Designing a minibinder against the signal recognition particle 19 kDa protein

A tryptophan sits between two phenylalanines in a loop of the signal recognition particle 19 kDa protein from a Thermoplasmata archaeon. That aromatic cluster, together with a nearby stretch rich in arginine, was the site for an 88-residue minibinder. Every structure here was computed, and the verdicts come from predicted interface scores, not measured affinities.

Target sequence: MVGARDGYFILYPQYFDSRISRGEGRRVPREMAVKRPNAIDVFHAAQTAGFDPELDPDSHHPAFWFHKAGRVLISIDNVDGTKAGLIRVIARYMKK

Starting binder: NEDEDDYEDDDERSRRARRRERRMYSRLIRHFARAGLISRRQARRFLRRMRRARFIDDMWEIMADLAYVLGPSPEVYRAGQEFADSLQ

Folding the sequences together gives this model.
Amino acid sequence: MVGARDGYFILYPQYFDSRISRGEGRRVPREMAVKRPNAIDVFHAAQTAGFDPELDPDSHHPAFWFHKAGRVLISIDNVDGTKAGLIRVIARYMKK
Amino acid sequence: NEDEDDYEDDDERSRRARRRERRMYSRLIRHFARAGLISRRQARRFLRRMRRARFIDDMWEIMADLAYVLGPSPEVYRAGQEFADSLQ
Repeated sequence: MVGARDGYFILYPQYFDSRISRGEGRRVPREMAVKRPNAIDVFHAAQTAGFDPELDPDSHHPAFWFHKAGRVLISIDNVDGTKAGLIRVIARYMKK
Repeated sequence: NEDEDDYEDDDERSRRARRRERRMYSRLIRHFARAGLISRRQARRFLRRMRRARFIDDMWEIMADLAYVLGPSPEVYRAGQEFADSLQ
């Protein structure tokens, strides 16, 4: 079941997508972004970075159709810093 | 030129995207209400949150909450398909 997740940072693959504007959801500069990222890519990057991520693949509900690729959850307790800092760390691991 | 997005003052494309997404999600909320799948009171609450959302991922979270309230019934999926068809 989709919905808000208290105690977690929620990371959408759109945060890392070089093909979209910041208003469309990108949260890193284009030089730090990648083409067509999916939630599995974000999950693997976060796992490699050591954050113990959870994959939430729920994109089948019609109210949530724009998230067919899912999202990643990271417990706030696992992050020493801000969400913006977390996103930048994960972006580095997305680039390989 | 692609650099205007990286400066956060580019803005017209970003503002259009946020307006478009807000409009589309508001239409979807109203669609579910017209189908009787959420109450008028629920719809007003979701629409108020949508009007107040400052960032596009706030809007995504509103829709995630709506999905939780709606649940996974065949009627919800049918209404969702009807909405998707109306976009074409």

At the start, the binder's fourth helix supplied much of the interface. Its Trp60 lay against the target's Tyr12, Gln14, Gly25 and His67, and its Asp57 formed a salt bridge with the target's Arg27. The second and fifth helices met the target loop running from His61 to Phe66. In each round, a script mutated the working design, the best binder so far, and the variant was compared with it.

Round 1 changed alanine 17 to glycine, aspartate 57 to glutamate, methionine 63 to arginine and tyrosine 77 to isoleucine. The variant was far inferior by the score, with no reliable placement on the target. All the original residues had touched the target, so blame was hard to assign. Glycine can loosen a helix, and arginine put a charge where methionine had met the target's nonpolar Ala63.

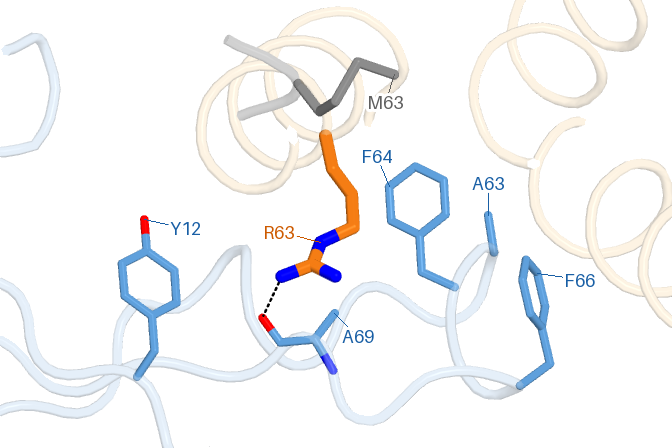
Methionine 63 to arginine near the target's Ala63, Phe64 and Phe66, with the old side chain gray, the new one orange and target residues blue. The close-ups each come from a single predicted structure, whose polar contacts are dashed; the description keeps to bonds found in a majority of the models.

Round 2 combined glutamate 2 to aspartate, leucine 28 to isoleucine, aspartate 57 to isoleucine and methionine 63 to aspartate. It too scored as far inferior, and its pose was uncertain. Isoleucine could not reproduce Asp57's salt bridge or its hydrogen bond to the target's Tyr15, while position 63 again put a charge at a nonpolar contact. Either may have hurt.

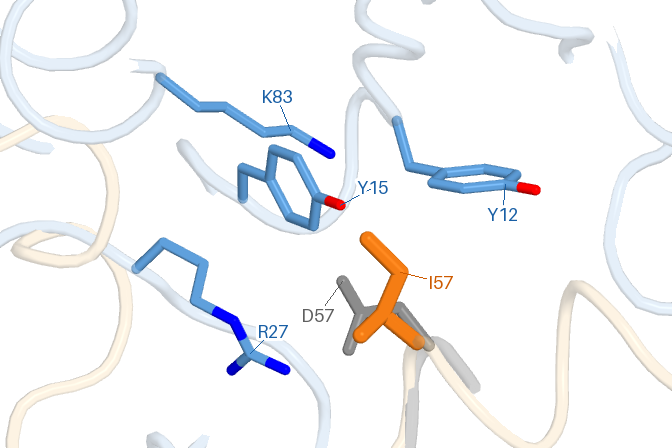
Aspartate 57 to isoleucine, overlaid on the earlier pose near the target's Tyr15 and Arg27.

In round 3, alanine 64 to aspartate and tyrosine 68 to arginine gave an inferior score. The new Asp64 kept its contact with the target's Phe64 and gained salt bridges to the target's Arg5 and Arg71. However, the binder's Arg68 also landed beside that Arg5, and repulsion may have outweighed the gain.

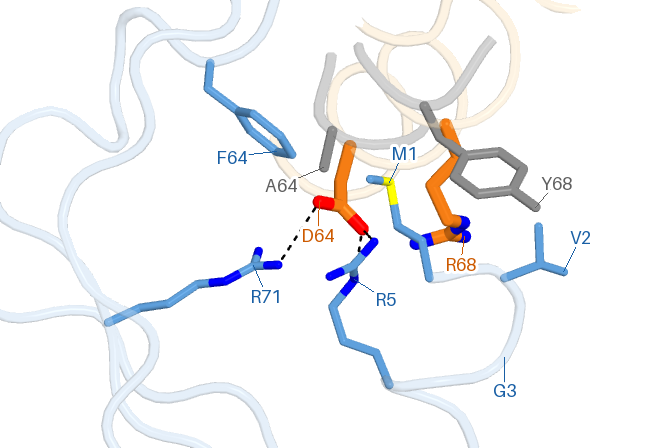
Alanine 64 to aspartate and tyrosine 68 to arginine, with the target's Arg5, Phe64 and Arg71.

Round 4 brought tryptophan 60 to tyrosine, methionine 63 to leucine, alanine 64 to aspartate and alanine 67 to glycine. The score was far inferior, and no dependable complex emerged. All these mutations fell on the contact face of the fourth helix. Tyrosine may have been too small to cover the surface that tryptophan had, though its effect was not isolated.

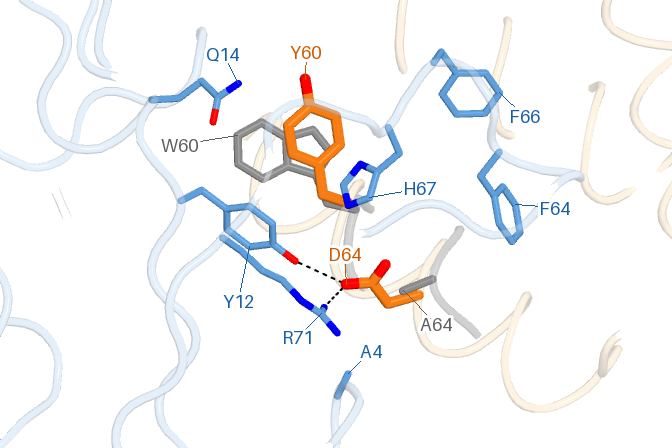
Tryptophan 60 to tyrosine and alanine 64 to aspartate, near the target's Tyr12, Gln14 and Phe64.

Isoleucine 56 to leucine and tyrosine 77 to tryptophan made up round 5, which was far inferior by the score. Ile56 had rested on the target's Gly23 and Glu24, and Tyr77 on its His61 and Pro62. Both swaps were conservative, and without a trustworthy pose the contacts offered no explanation.

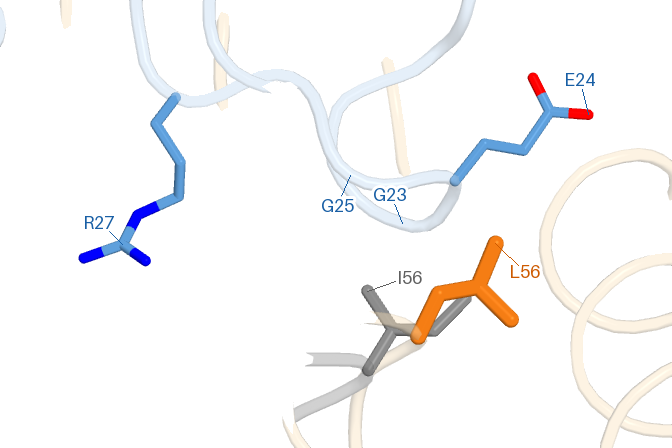
Isoleucine 56 to leucine beside the target's Gly23 and Glu24.

Round 6 paired glutamate 8 to aspartate with alanine 67 to aspartate, and the score was inferior. Position 8 lost a marginal contact with the target's Arg22. Asp67 still touched and hydrogen-bonded to the target's His61, as alanine had through its backbone, but its charge found no salt bridge, which may have been a cost.

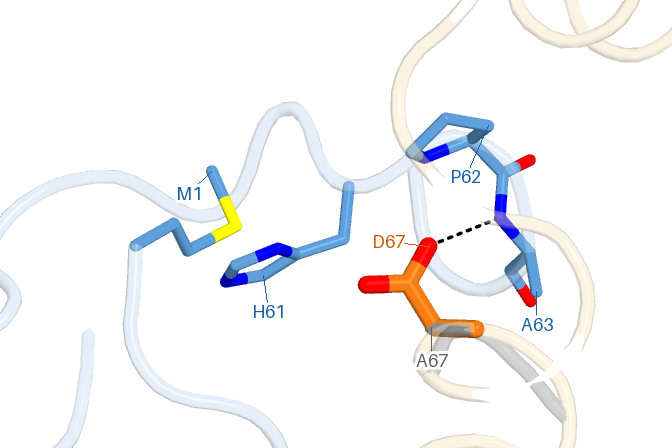
Alanine 67 to aspartate near the target's His61 and Pro62, with the old binder overlaid on the new pose.

For round 7, the mutations were aspartate 5 to serine, phenylalanine 32 to tyrosine, glutamate 61 to leucine and glycine 71 to asparagine. The variant scored as far inferior and could not be placed with confidence. It removed acids that had paired with target arginines, Asp5 with Arg26 and Arg30, and Glu61 with Arg71. That plausibly contributed on such a basic surface.

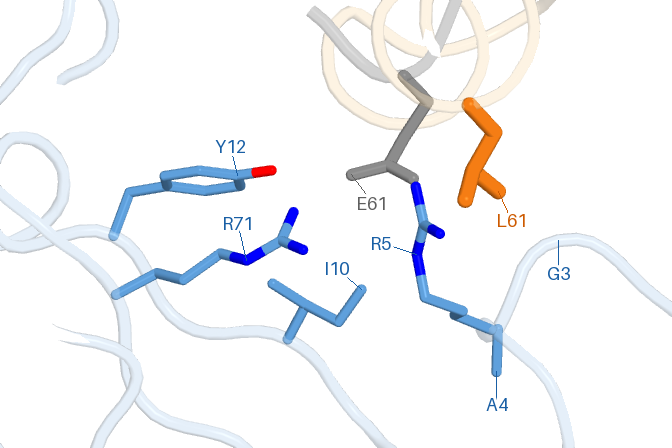
Glutamate 61 to leucine near the target's Tyr12 and Arg71.

Round 8 tried arginine 13 to lysine and alanine 64 to lysine, with a far inferior score and no credible pose. Arg13 had paired with the target's Glu24, which lysine could in principle also do. The likelier problem was Lys64, a long positive side chain in a spot near the target's Arg5 and Arg71.

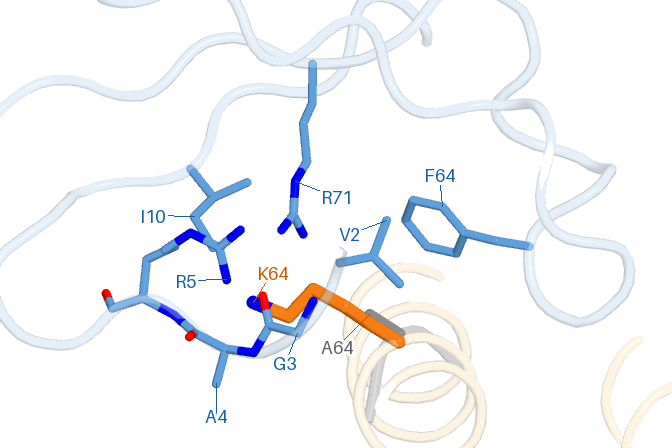
Alanine 64 to lysine, overlaid on the earlier pose near the target's Arg5, Phe64 and Arg71.

Methionine 24 to phenylalanine and tyrosine 68 to lysine followed in round 9. By the score this was far inferior, and the pose was unresolved. Neither original residue had much contact to lose, but lysine may have met the same repulsion from the target's Arg5 suspected in round 3.

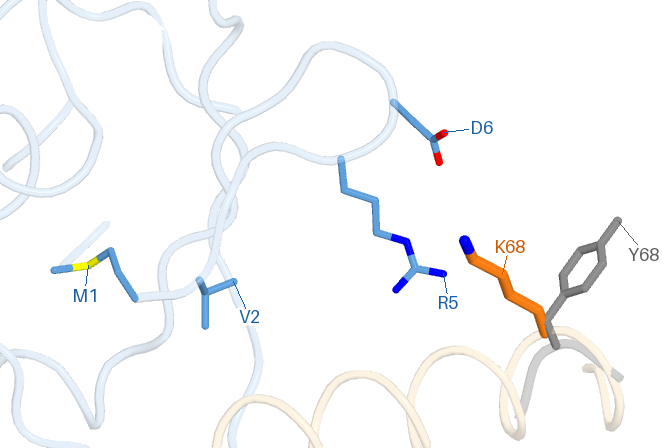
Tyrosine 68 to lysine near the target's Val2, Arg5 and Asp6.

Round 10 changed isoleucine 56 to leucine and alanine 67 to glutamate. It was superior by the score and became the working design. The binder shifted, and position 67 left the target's His61 to touch its Phe64, hydrogen-bond with its His67 and form a salt bridge with its Arg71. Glutamate is one carbon longer than the aspartate of round 6, which may have provided the reach. Leu56 stayed against the target's Glu24 and gained a backbone hydrogen bond with its Gly23, so the credit could be shared.

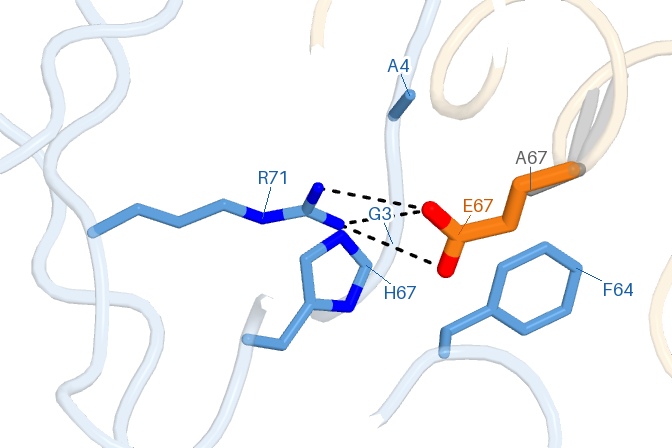
Alanine 67 to glutamate with the target's Phe64, His67 and Arg71, the old binder overlaid on the new pose.

In round 11, phenylalanine 55 to tyrosine and aspartate 58 to glutamate scored as superior, and both were carried forward. The ring at binder loop position 55 lay on the target's Arg22 and Gly23 before and after, while position 58 had no lasting contact. The contacts did not explain the gain.

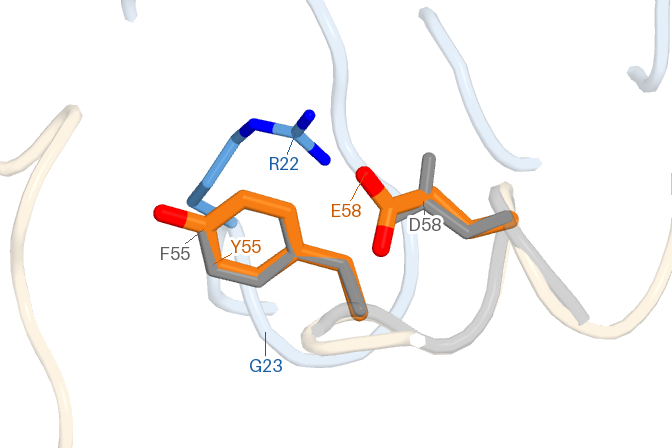
Phenylalanine 55 to tyrosine and aspartate 58 to glutamate, with the target's Arg22 and Gly23.

Round 12 took aspartate 57 to serine and glutamate 58 to aspartate, for an inferior score. In the working design, Asp57 formed salt bridges with the target's Arg22 and Arg27. Serine still touched the target's Tyr15 and Arg27 but had no charge to pair with. That was a likely cause, although position 58 also undid a mutation from round 11.

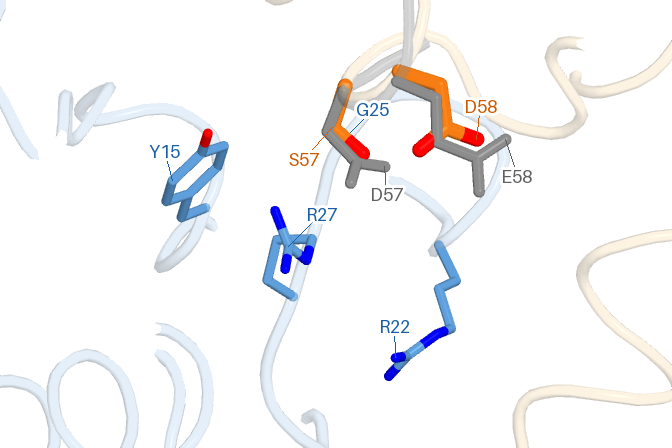
Aspartate 57 to serine and glutamate 58 to aspartate, near the target's Tyr15, Arg22 and Arg27.

Tyrosine 25 to phenylalanine and aspartate 57 to lysine, in round 13, were far inferior by the score and left no convincing pose. Tyr25, which had rested on the target's Phe66, lost only a hydroxyl. Reversing the charge at position 57, beside the target's arginines, seemed the more damaging change.

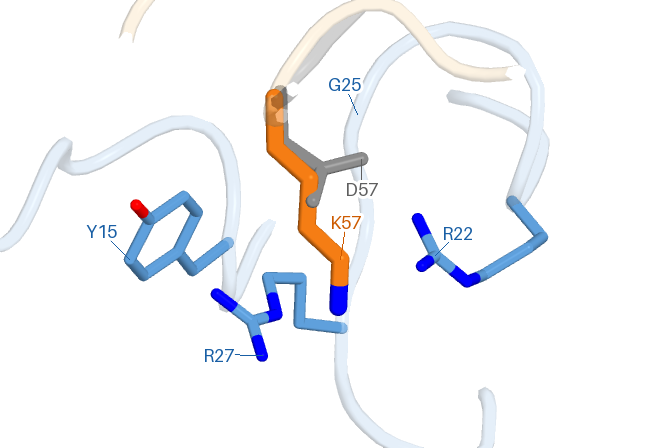
Aspartate 57 to lysine, overlaid on the earlier pose near the target's Arg22 and Arg27.

Round 14 combined tyrosine 7 to methionine, tyrosine 68 to glutamate, valine 76 to tyrosine and alanine 84 to proline. The result was inferior by the score. The pose moved, and although Tyr76 reached the target's His61, position 7 lost its contact with the target's Arg22. Glu68 sat near the target's like-charged Asp6, where tyrosine had packed. Pro84 made no steady contact but may have disturbed the fifth helix.

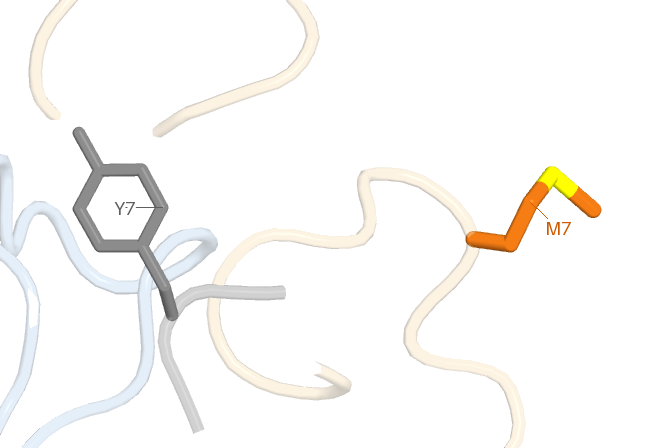
Tyrosine 7 to methionine, with the old binder overlaid on the new pose and no target residue close enough to draw.

Round 15 introduced valine 69 to tyrosine, tyrosine 77 to tryptophan, alanine 79 to glutamate and serine 86 to alanine. The score was superior, and all four entered the working design. Only position 77 steadily touched the target, where the larger ring may have covered His61 and Pro62 better. The binder's Ala64 and Val76 also gained contacts with the target's Phe66 and Phe64, respectively. Leu56 and Trp77, the pair from round 5, were now both present, so their value apparently depended on the surrounding sequence.

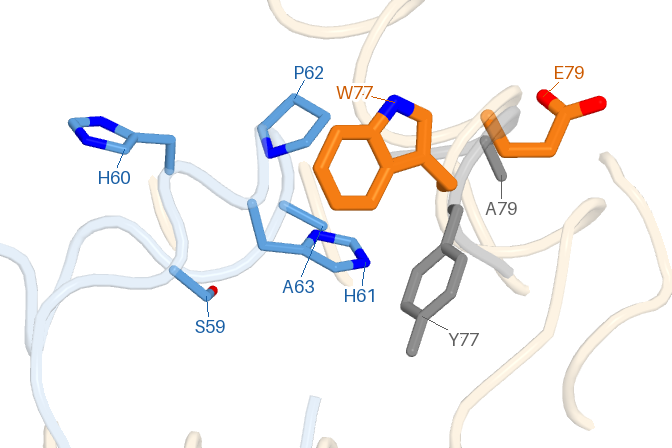
Tyrosine 77 to tryptophan and alanine 79 to glutamate, near the target's His61 and Pro62.

In round 16, tyrosine 55 to isoleucine and glutamate 61 to histidine were far inferior by the score. Isoleucine lost the ring's contacts with the target's Arg22 and Gly23, and the neighboring Leu56 lost its backbone hydrogen bond. At position 61, a salt bridge to the target's Lys83 became a hydrogen bond. Contacts gained elsewhere apparently did not compensate.

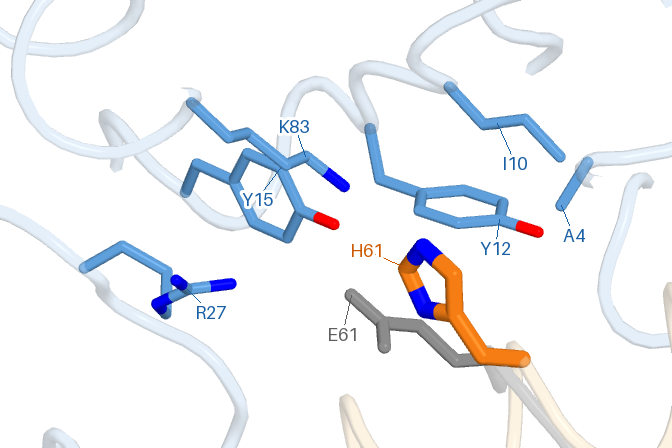
Glutamate 61 to histidine near the target's Tyr12 and Lys83.

Round 17 made leucine 28 to alanine and tryptophan 77 to tyrosine, and scored as inferior. Ala28 kept the target's Trp65 but lost its Ala63, while Tyr77 kept the target's His61 but lost its Pro62. The binder's Trp60 and Ala64 also left the target's Phe66, suggesting that smaller side chains loosened the fit along this loop.

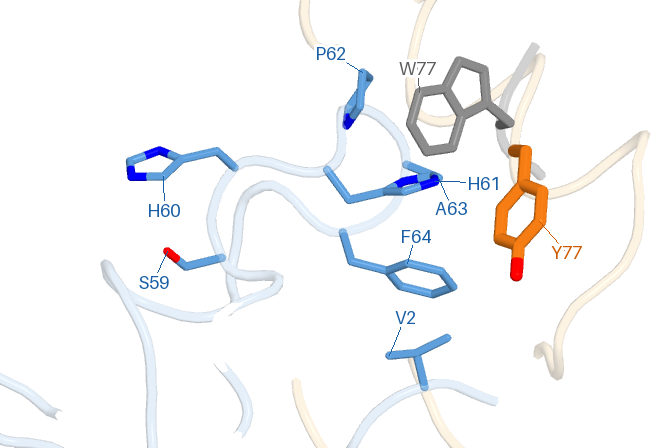
Tryptophan 77 to tyrosine beside the target's His61 and Pro62.

Arginine 18 to lysine and glutamine 81 to glutamate gave round 18 an inferior score. The two positions still touched the target's Gly23 and Pro62, respectively, so their own contacts did not account for it. Elsewhere, the binder's Tyr25 lost the target's Trp65, and its Trp60 and Ala64 again lost the target's Phe66.

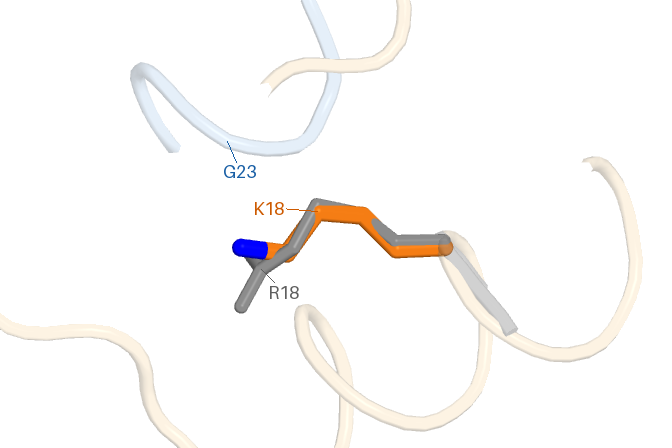
Arginine 18 to lysine beside the target's Gly23.

The best design overall came from round 15 and carried the mutations of rounds 10, 11 and 15. It was far superior to the start by the score, with a confidently predicted interface.

Final binder: NEDEDDYEDDDERSRRARRRERRMYSRLIRHFARAGLISRRQARRFLRRMRRARYLDEMWEIMADLEYYLGPSPEVWREGQEFADALQ

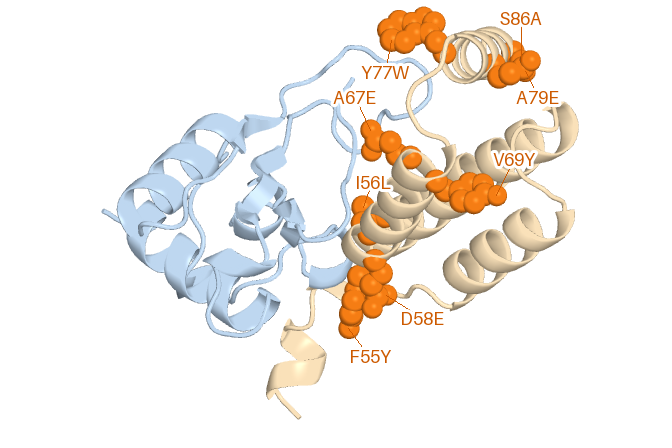
The whole final complex, with the target pale blue, the binder pale orange and side chains that differ from the start as orange spheres.

For this target, the predictions favor acids facing its basic residues: binder Asp57 at Arg22 and Arg27, Glu61 at Lys83, and Glu67 at Arg71. They also favor broad nonpolar coverage of the target's His61 to Phe66 loop, supplied by the binder's Tyr25, Leu28, Met63 and Trp77, with Trp60 spanning from the target's Tyr12 to its Phe66. Against the target's Arg22 to Glu24 stretch, the best design had an aromatic ring at 55 and leucine at 56.

The predictions argue against replacing Asp57, shrinking residues 28, 60 or 77, or putting a charge at 63, 64 or 68. Every mutation came with others, so these preferences are inferences, and a swap that scored poorly in one sequence may deserve another try in a different one.